The antibody Fv described here covered a surface made mostly of loops on a YokE-like PH domain-containing protein from Eubacteriales, where exposed backbone and hydrophobic side chains lay among charged residues.

Target sequence: MANQEKYAQQMQDAGVCDARGAALCATVKELPDGSFGMVLLGVKGNDLLIYDTNMKSEPLKLMRTIPLKGVTDFSTTSLMGEILKGYTFRFTSDGFTYSFKNCRRQAFLDVLQQEINK

Starting design: VH: EVQLVESGGGLVQPGGSLRLSCAASGFTFDSYWMNWVRQAPGKGLEWVGQIISHVTRVTTHYAESVKGRFTISRDDSKNSLYLQMNSLKTEDTAVYYCARALRKLNGFDYWGQGTTVTVSS VL: DIVMTQTPLSLSVTPGQPASISCKSSQSLLYFGDFTMLNWVLQKPGQSPQRLIYEVSKRASGVPDRFSGSGSGTDFTLKISRVEAEDVGVYYCMQSYDLPTFGQGTKLEIK

The two are predicted to dock like this:
Amino acid sequence: MANQEKYAQQMQDAGVCDARGAALCATVKELPDGSFGMVLLGVKGNDLLIYDTNMKSEPLKLMRTIPLKGVTDFSTTSLMGEILKGYTFRFTSDGFTYSFKNCRRQAFLDVLQQEINK
Amino acid sequence: EVQLVESGGGLVQPGGSLRLSCAASGFTFDSYWMNWVRQAPGKGLEWVGQIISHVTRVTTHYAESVKGRFTISRDDSKNSLYLQMNSLKTEDTAVYYCARALRKLNGFDYWGQGTTVTVSS
Amino acid sequence: DIVMTQTPLSLSVTPGQPASISCKSSQSLLYFGDFTMLNWVLQKPGQSPQRLIYEVSKRASGVPDRFSGSGSGTDFTLKISRVEAEDVGVYYCMQSYDLPTFGQGTKLEIK
């Protein structure tokens, strides 16, 4: 199992995301509370959950819940250098633009986009 | 206003016990990792331990010098952090600070004023 | 444990002159290939420690821009471009890659 699939399975086993709706990513800019770094992202229902994580990629504290209803400006990019590190994606919620990089799970991005487009 | 206030320090004999408290206010206490850091007289800072929340559990970690003798706990309903110190040694003489961290990467962004522990015969 | 080694341990500086403090870690502090878990802490005389810099170069709120941090891997530097009287105190580097550890401290004094 690829490393990204292992992380996704760990989140699903912990009950913190729906099937296929998880990824290990890095923040591009600080979250509204000032936190930054590696995060585990999970789509659960119509929400995006942001968890703290560790070197074992376990979901630690839930840091933020973002309702996907009302998300705008969702976009993804894959530049030549980003192909080696995965995708960068961004969206706006409640006036704040979230940006994440190093997403290597297309299945997660597909689930995320599907929930945003509902 | 963020406040962290340590208390419970004092004079104790080697082999004794002491319980320190850290009262927190001005922030969402349960959102933060909490740490104890100590400073022996005329010496530098030494991390003592931390207490963090996981999805389903609370985890503590300790410096090797105190492992098995010190226990960290928290009571989120009282916005309080505790350090139970048993089997005290003269080497444990220090000012003890509590400090908070939002995440590992954020560092210790606020420190209390400290409480003094003296372990002496 | 990750050992943090600071040099110098003491520094005496004329006001208005620059100061530089080195910190070396016994292993790389690069986390997930993206973030470096190195912090600087200042303890002014008679005061509690306070966060100065986190993630190598990010200044804490209220820290003047004359303070700058740099480095990567195992080698890090804190610089003060123009030392002021209020900058006296002991400077510690701290790693948070694993269980936190501090350098020995560098005492900054005004000459």

Numbering is sequential along each chain. The antibody's CDR-H3 lay along target residues D33 to M38, CDR-H2 met target Y51, P59 and L60, and the light chain reached target E30, F36, M55 and K101. All structures and changes in binding were computed predictions, unconfirmed by measurement. Each mutant was compared with the working design, the best one so far.

## Heavy-chain 103, isoleucine

Mutating R to I at position 103 of the heavy chain gave what was expected to be a far weaker binder. From CDR-H3, the arginine had formed a salt bridge with target D52, hydrogen-bonded to the backbone of F36 and M38, and rested against S35 and M63. The mutant could not be placed reliably, probably because an isoleucine side chain offers neither charge nor hydrogen-bond donors.

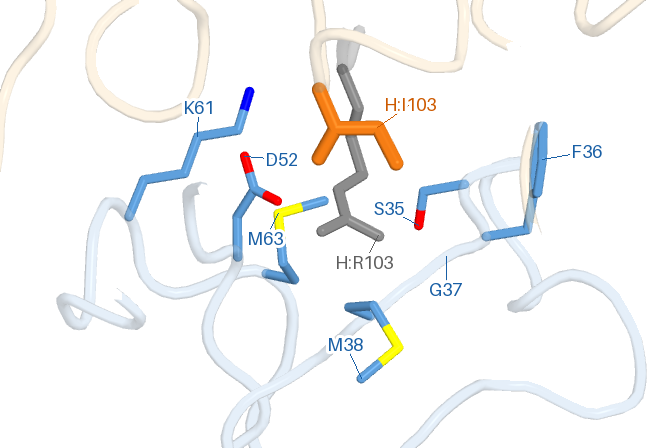
Heavy-chain R to I at position 103, with the old side chain gray, the new one orange and target residues, including F36, M38 and D52, blue. Each close-up shows one of several predicted models, with close polar atoms joined by dashes; a bond that most other predictions lack is treated as absent in the text.

## Heavy-chain 103, glycine

With R to G at heavy-chain position 103, the modelled interface deteriorated severely. Glycine removed the side chain that had reached target D52, and no dependable pose emerged. Isoleucine's branched shape was therefore unlikely to have been the whole problem.

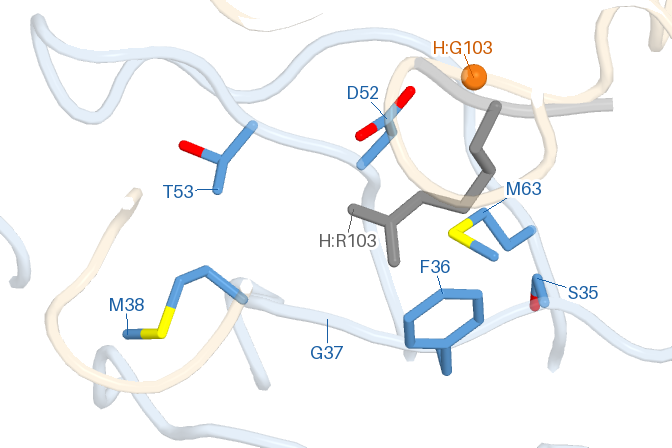
Heavy-chain R to G at position 103, overlaid on the earlier pose near target S35, M38 and D52.

## Heavy-chain 106, alanine

Changing N to A at position 106 in heavy-chain CDR-H3 was expected to weaken binding greatly. The asparagine had hydrogen-bonded to the backbone of target G34 and leaned on F36. Alanine left the pose uncertain, suggesting that the amide helped anchor this loop.

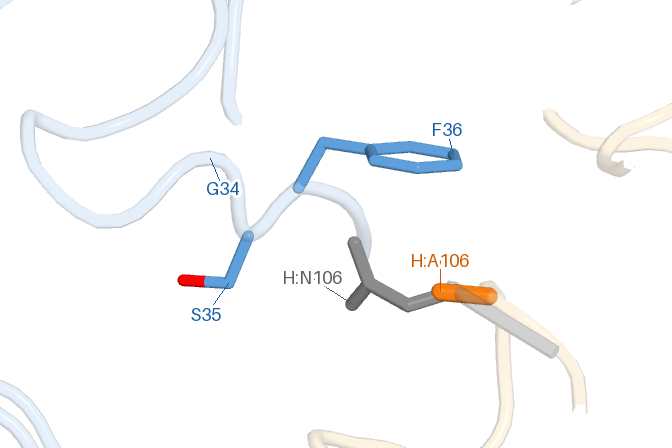
Heavy-chain N to A at position 106, beside target G34, S35 and F36.

## Light-chain 58, arginine

The mutation K to R at position 58 in light-chain CDR-L2 improved the modelled interface and entered the working design. Arginine kept lysine's salt bridge with target E30 and added packing against F36. Its flat guanidinium group can pair with an acid while lying against a ring, which may have outweighed the loss of the salt bridge between light-chain D34 and target K101.

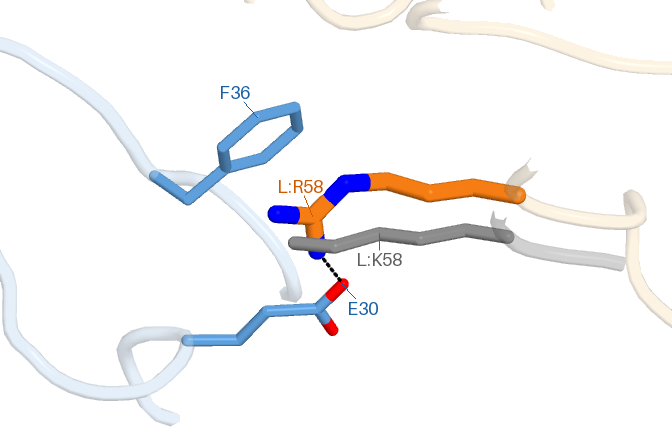
Light-chain K to R at position 58, with target E30 and F36.

## Heavy-chain 32, proline

Exchanging Y to P at heavy-chain position 32 left predicted binding about the same. In CDR-H1, tyrosine had only grazed target K61, whereas proline packed against D52 and K61. However, heavy-chain V55 lost a backbone hydrogen bond with target L60. Gain and loss perhaps cancelled, and tyrosine stayed.

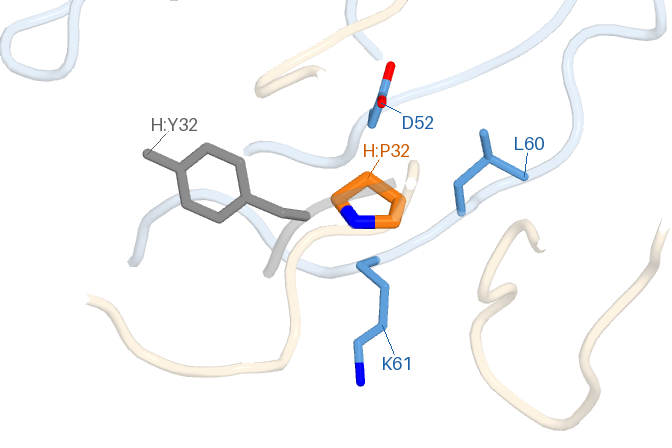
Heavy-chain Y to P at position 32 near target D52, L60 and K61, with the old binder overlaid on the new pose.

## Light-chain 37, phenylalanine

The mutant with M to F at light-chain position 37 was expected to be a stronger binder and became the working design. This CDR-L1 methionine had made no consistent target contact, while the rigid phenyl ring reached target M55, a plausible hydrophobic partner. Elsewhere, heavy-chain S53 gained a backbone hydrogen bond with target K61, and light-chain Y31 lost its hydrogen bond to the backbone of target M55.

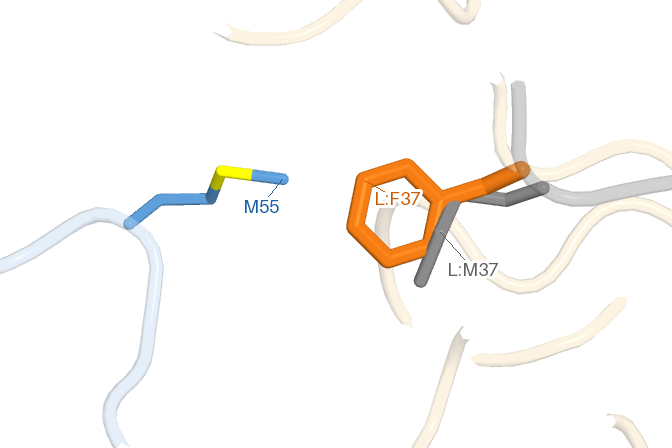
Light-chain M to F at position 37, beside target M55.

## Heavy-chain 55, glycine

After V to G at position 55 in heavy-chain CDR-H2, the modelled interface deteriorated sharply. Valine had nestled among target A14, V16, Y51 and P59, with a backbone hydrogen bond to P59. The mutant had no trustworthy pose, likely because glycine removed that packing and loosened the loop.

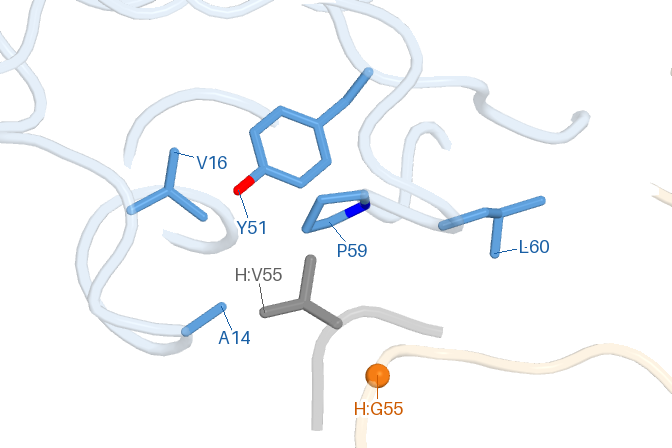
Heavy-chain V to G at position 55, overlaid on the earlier pose near target V16, Y51 and P59.

## Heavy-chain 30, histidine

Introducing D to H at position 30 in heavy-chain CDR-H1 was expected to make a much weaker binder. Neither residue touched the target steadily, yet the antibody adopted a different pose. Direct contacts did not explain the result.

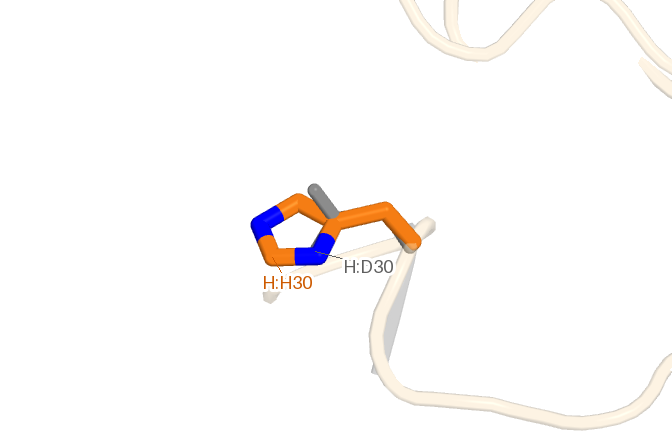
Heavy-chain D to H at position 30, with the old binder overlaid on the new pose and no target residue near enough to draw.

## Light-chain 32, tryptophan

With F to W at position 32 in light-chain CDR-L1, the modelled interface was essentially unchanged. Both rings lay against target L24 and M38, so the larger one apparently added nothing useful. The working design kept phenylalanine.

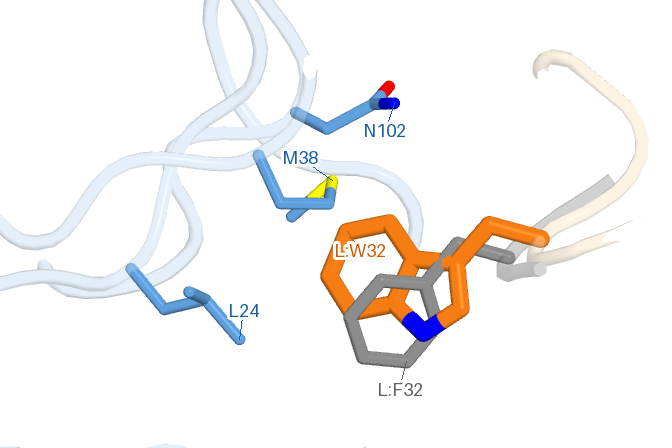
Light-chain F to W at position 32, with target L24, M38 and N102.

## Light-chain 37, tryptophan

The mutation F to W at light-chain position 37 was expected to weaken binding and was set aside. Tryptophan still met target M55 and also reached M38, but light-chain D34 lost its hydrogen bond to target N102. The extra bulk may have disturbed CDR-L1, making phenylalanine the better fit despite its narrower contact.

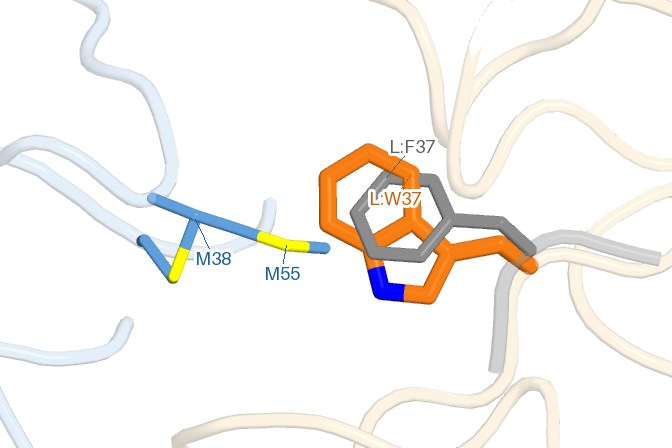
Light-chain F to W at position 37, beside target M38 and M55.

## Heavy-chain 103, isoleucine revisited

When R to I at heavy-chain position 103 was applied to the updated working design, the modelled interface again deteriorated greatly. This time a pose emerged, with isoleucine against target S35, F36 and D52, but without the salt bridge or backbone hydrogen bonds. Heavy-chain W33 and S53 also lost their respective hydrogen bonds to target D52 and K61, and light-chain F32 left target L24. Packing alone seemed unable to replace arginine's polar network.

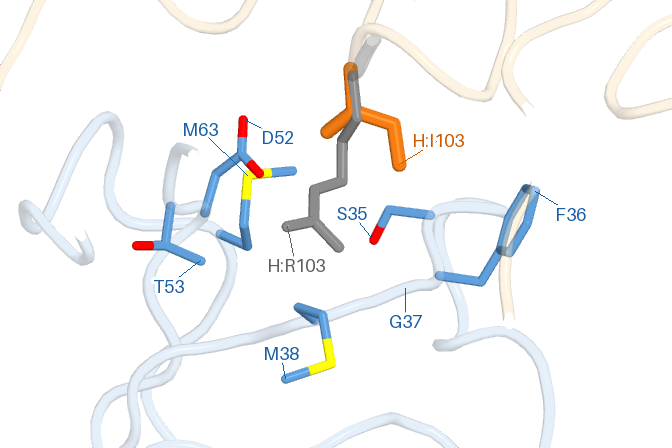
Heavy-chain R to I at position 103, among target S35, F36, M38 and D52.

## Light-chain 35, asparagine

Carrying F to N at position 35 in light-chain CDR-L1, this mutant was expected to be a far weaker binder. The ring had covered target A26, F36, G37 and M38, whereas asparagine touched V16 in an altered pose. A small polar amide probably could not hold that largely nonpolar patch.

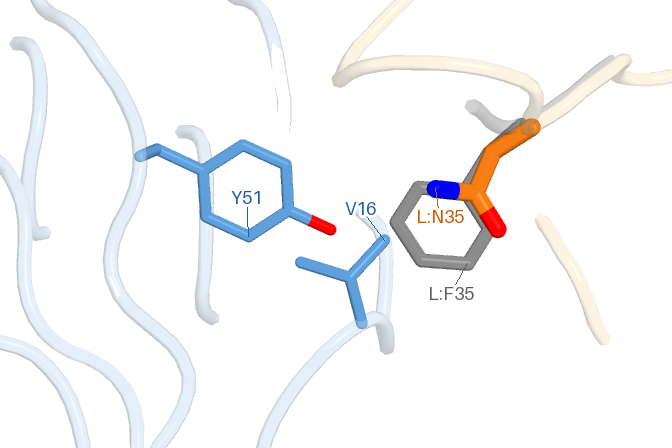
Light-chain F to N at position 35 near target V16 and Y51, with the old binder overlaid on the new pose.

## Heavy-chain 30, glutamine

Mutating D to Q at heavy-chain position 30 made the modelled interface deteriorate steeply, and no reliable pose was found. The aspartate had no stable target contact to lose, so the cause was unclear, though an effect on loop shape was possible.

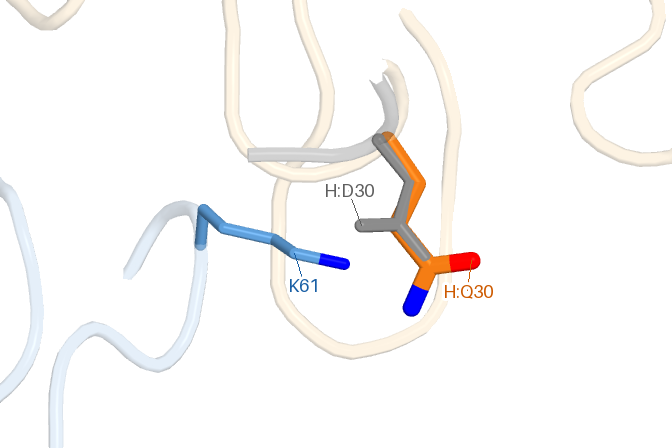
Heavy-chain D to Q at position 30, overlaid on the earlier pose near target K61.

## Heavy-chain 33, histidine

After W to H at position 33 in heavy-chain CDR-H1, the modelled interface improved, and the mutation was carried forward. Histidine preserved the hydrogen bond to target D52 but gave up tryptophan's packing against L60. A smaller polar ring may have fitted more comfortably beside that acid, although the contacts alone did not account for the gain.

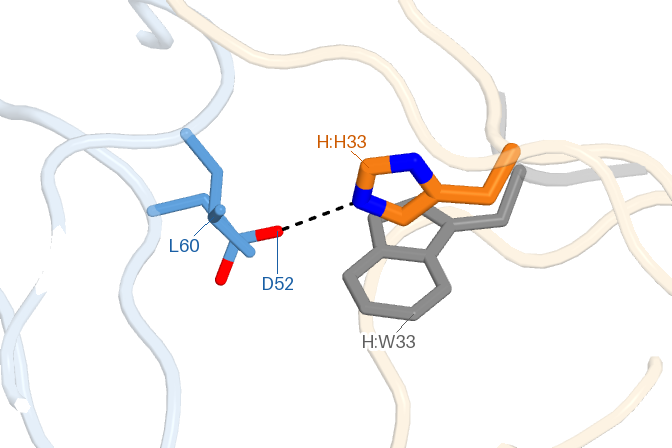
Heavy-chain W to H at position 33, with target D52 and L60.

## Heavy-chain 30, serine

The change D to S at heavy-chain position 30 was expected to leave binding much as it was, and was not kept. Both residues merely brushed target K61. Set beside histidine and glutamine, serine suggested that a short side chain mattered more here than charge.

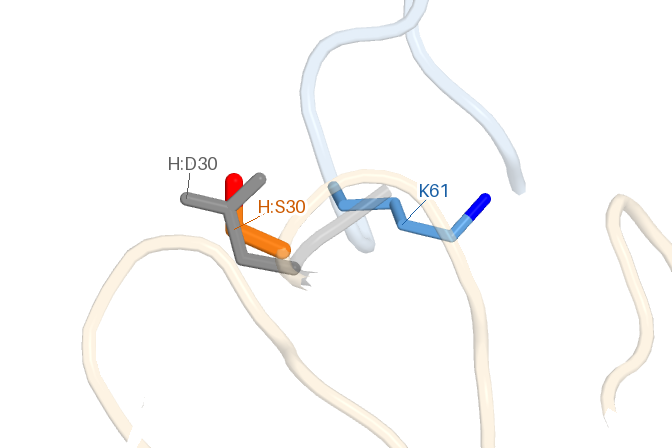
Heavy-chain D to S at position 30, beside target K61.

## The resulting design

The best design overall combined light-chain K to R at position 58, light-chain M to F at position 37 and heavy-chain W to H at position 33. Its interface was modelled with confidence, and it was expected to be a far stronger binder than the starting design.

Final design: VH: EVQLVESGGGLVQPGGSLRLSCAASGFTFDSYHMNWVRQAPGKGLEWVGQIISHVTRVTTHYAESVKGRFTISRDDSKNSLYLQMNSLKTEDTAVYYCARALRKLNGFDYWGQGTTVTVSS VL: DIVMTQTPLSLSVTPGQPASISCKSSQSLLYFGDFTFLNWVLQKPGQSPQRLIYEVSRRASGVPDRFSGSGSGTDFTLKISRVEAEDVGVYYCMQSYDLPTFGQGTKLEIK

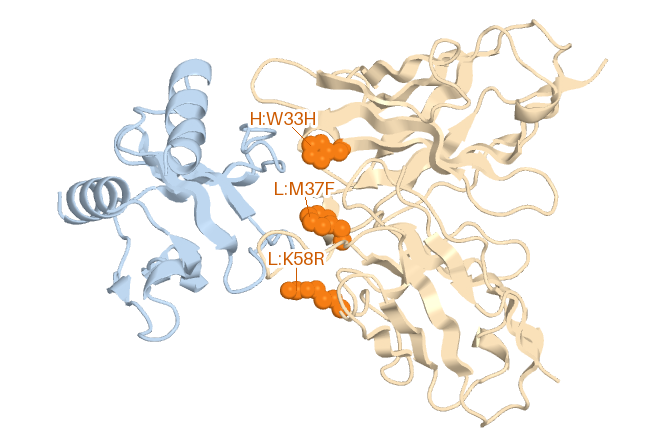
The whole final complex, with the target pale blue, the binder pale orange and side chains that differ from the start as orange spheres.

## What this target wanted

The predictions favored polar anchors in CDR-H3: heavy-chain R103 for target D52 and the backbone of F36 and M38, and heavy-chain N106 for the backbone of target G34. Around these they favored hydrophobic cover, with light-chain F35 over target A26 and F36 to M38, light-chain F37 on target M55, and heavy-chain V55 against target Y51 and P59. Light-chain R58 suited target E30 and F36 together, while heavy-chain H33 gave target D52 a compact hydrogen-bonding partner.

They disfavored stripping the anchors of their polar groups, shrinking heavy-chain V55 to glycine, making light-chain F35 small and polar, and enlarging light-chain F37 to tryptophan. At heavy-chain position 30, despite little contact with the target, they favored short aspartate or serine over histidine or glutamine.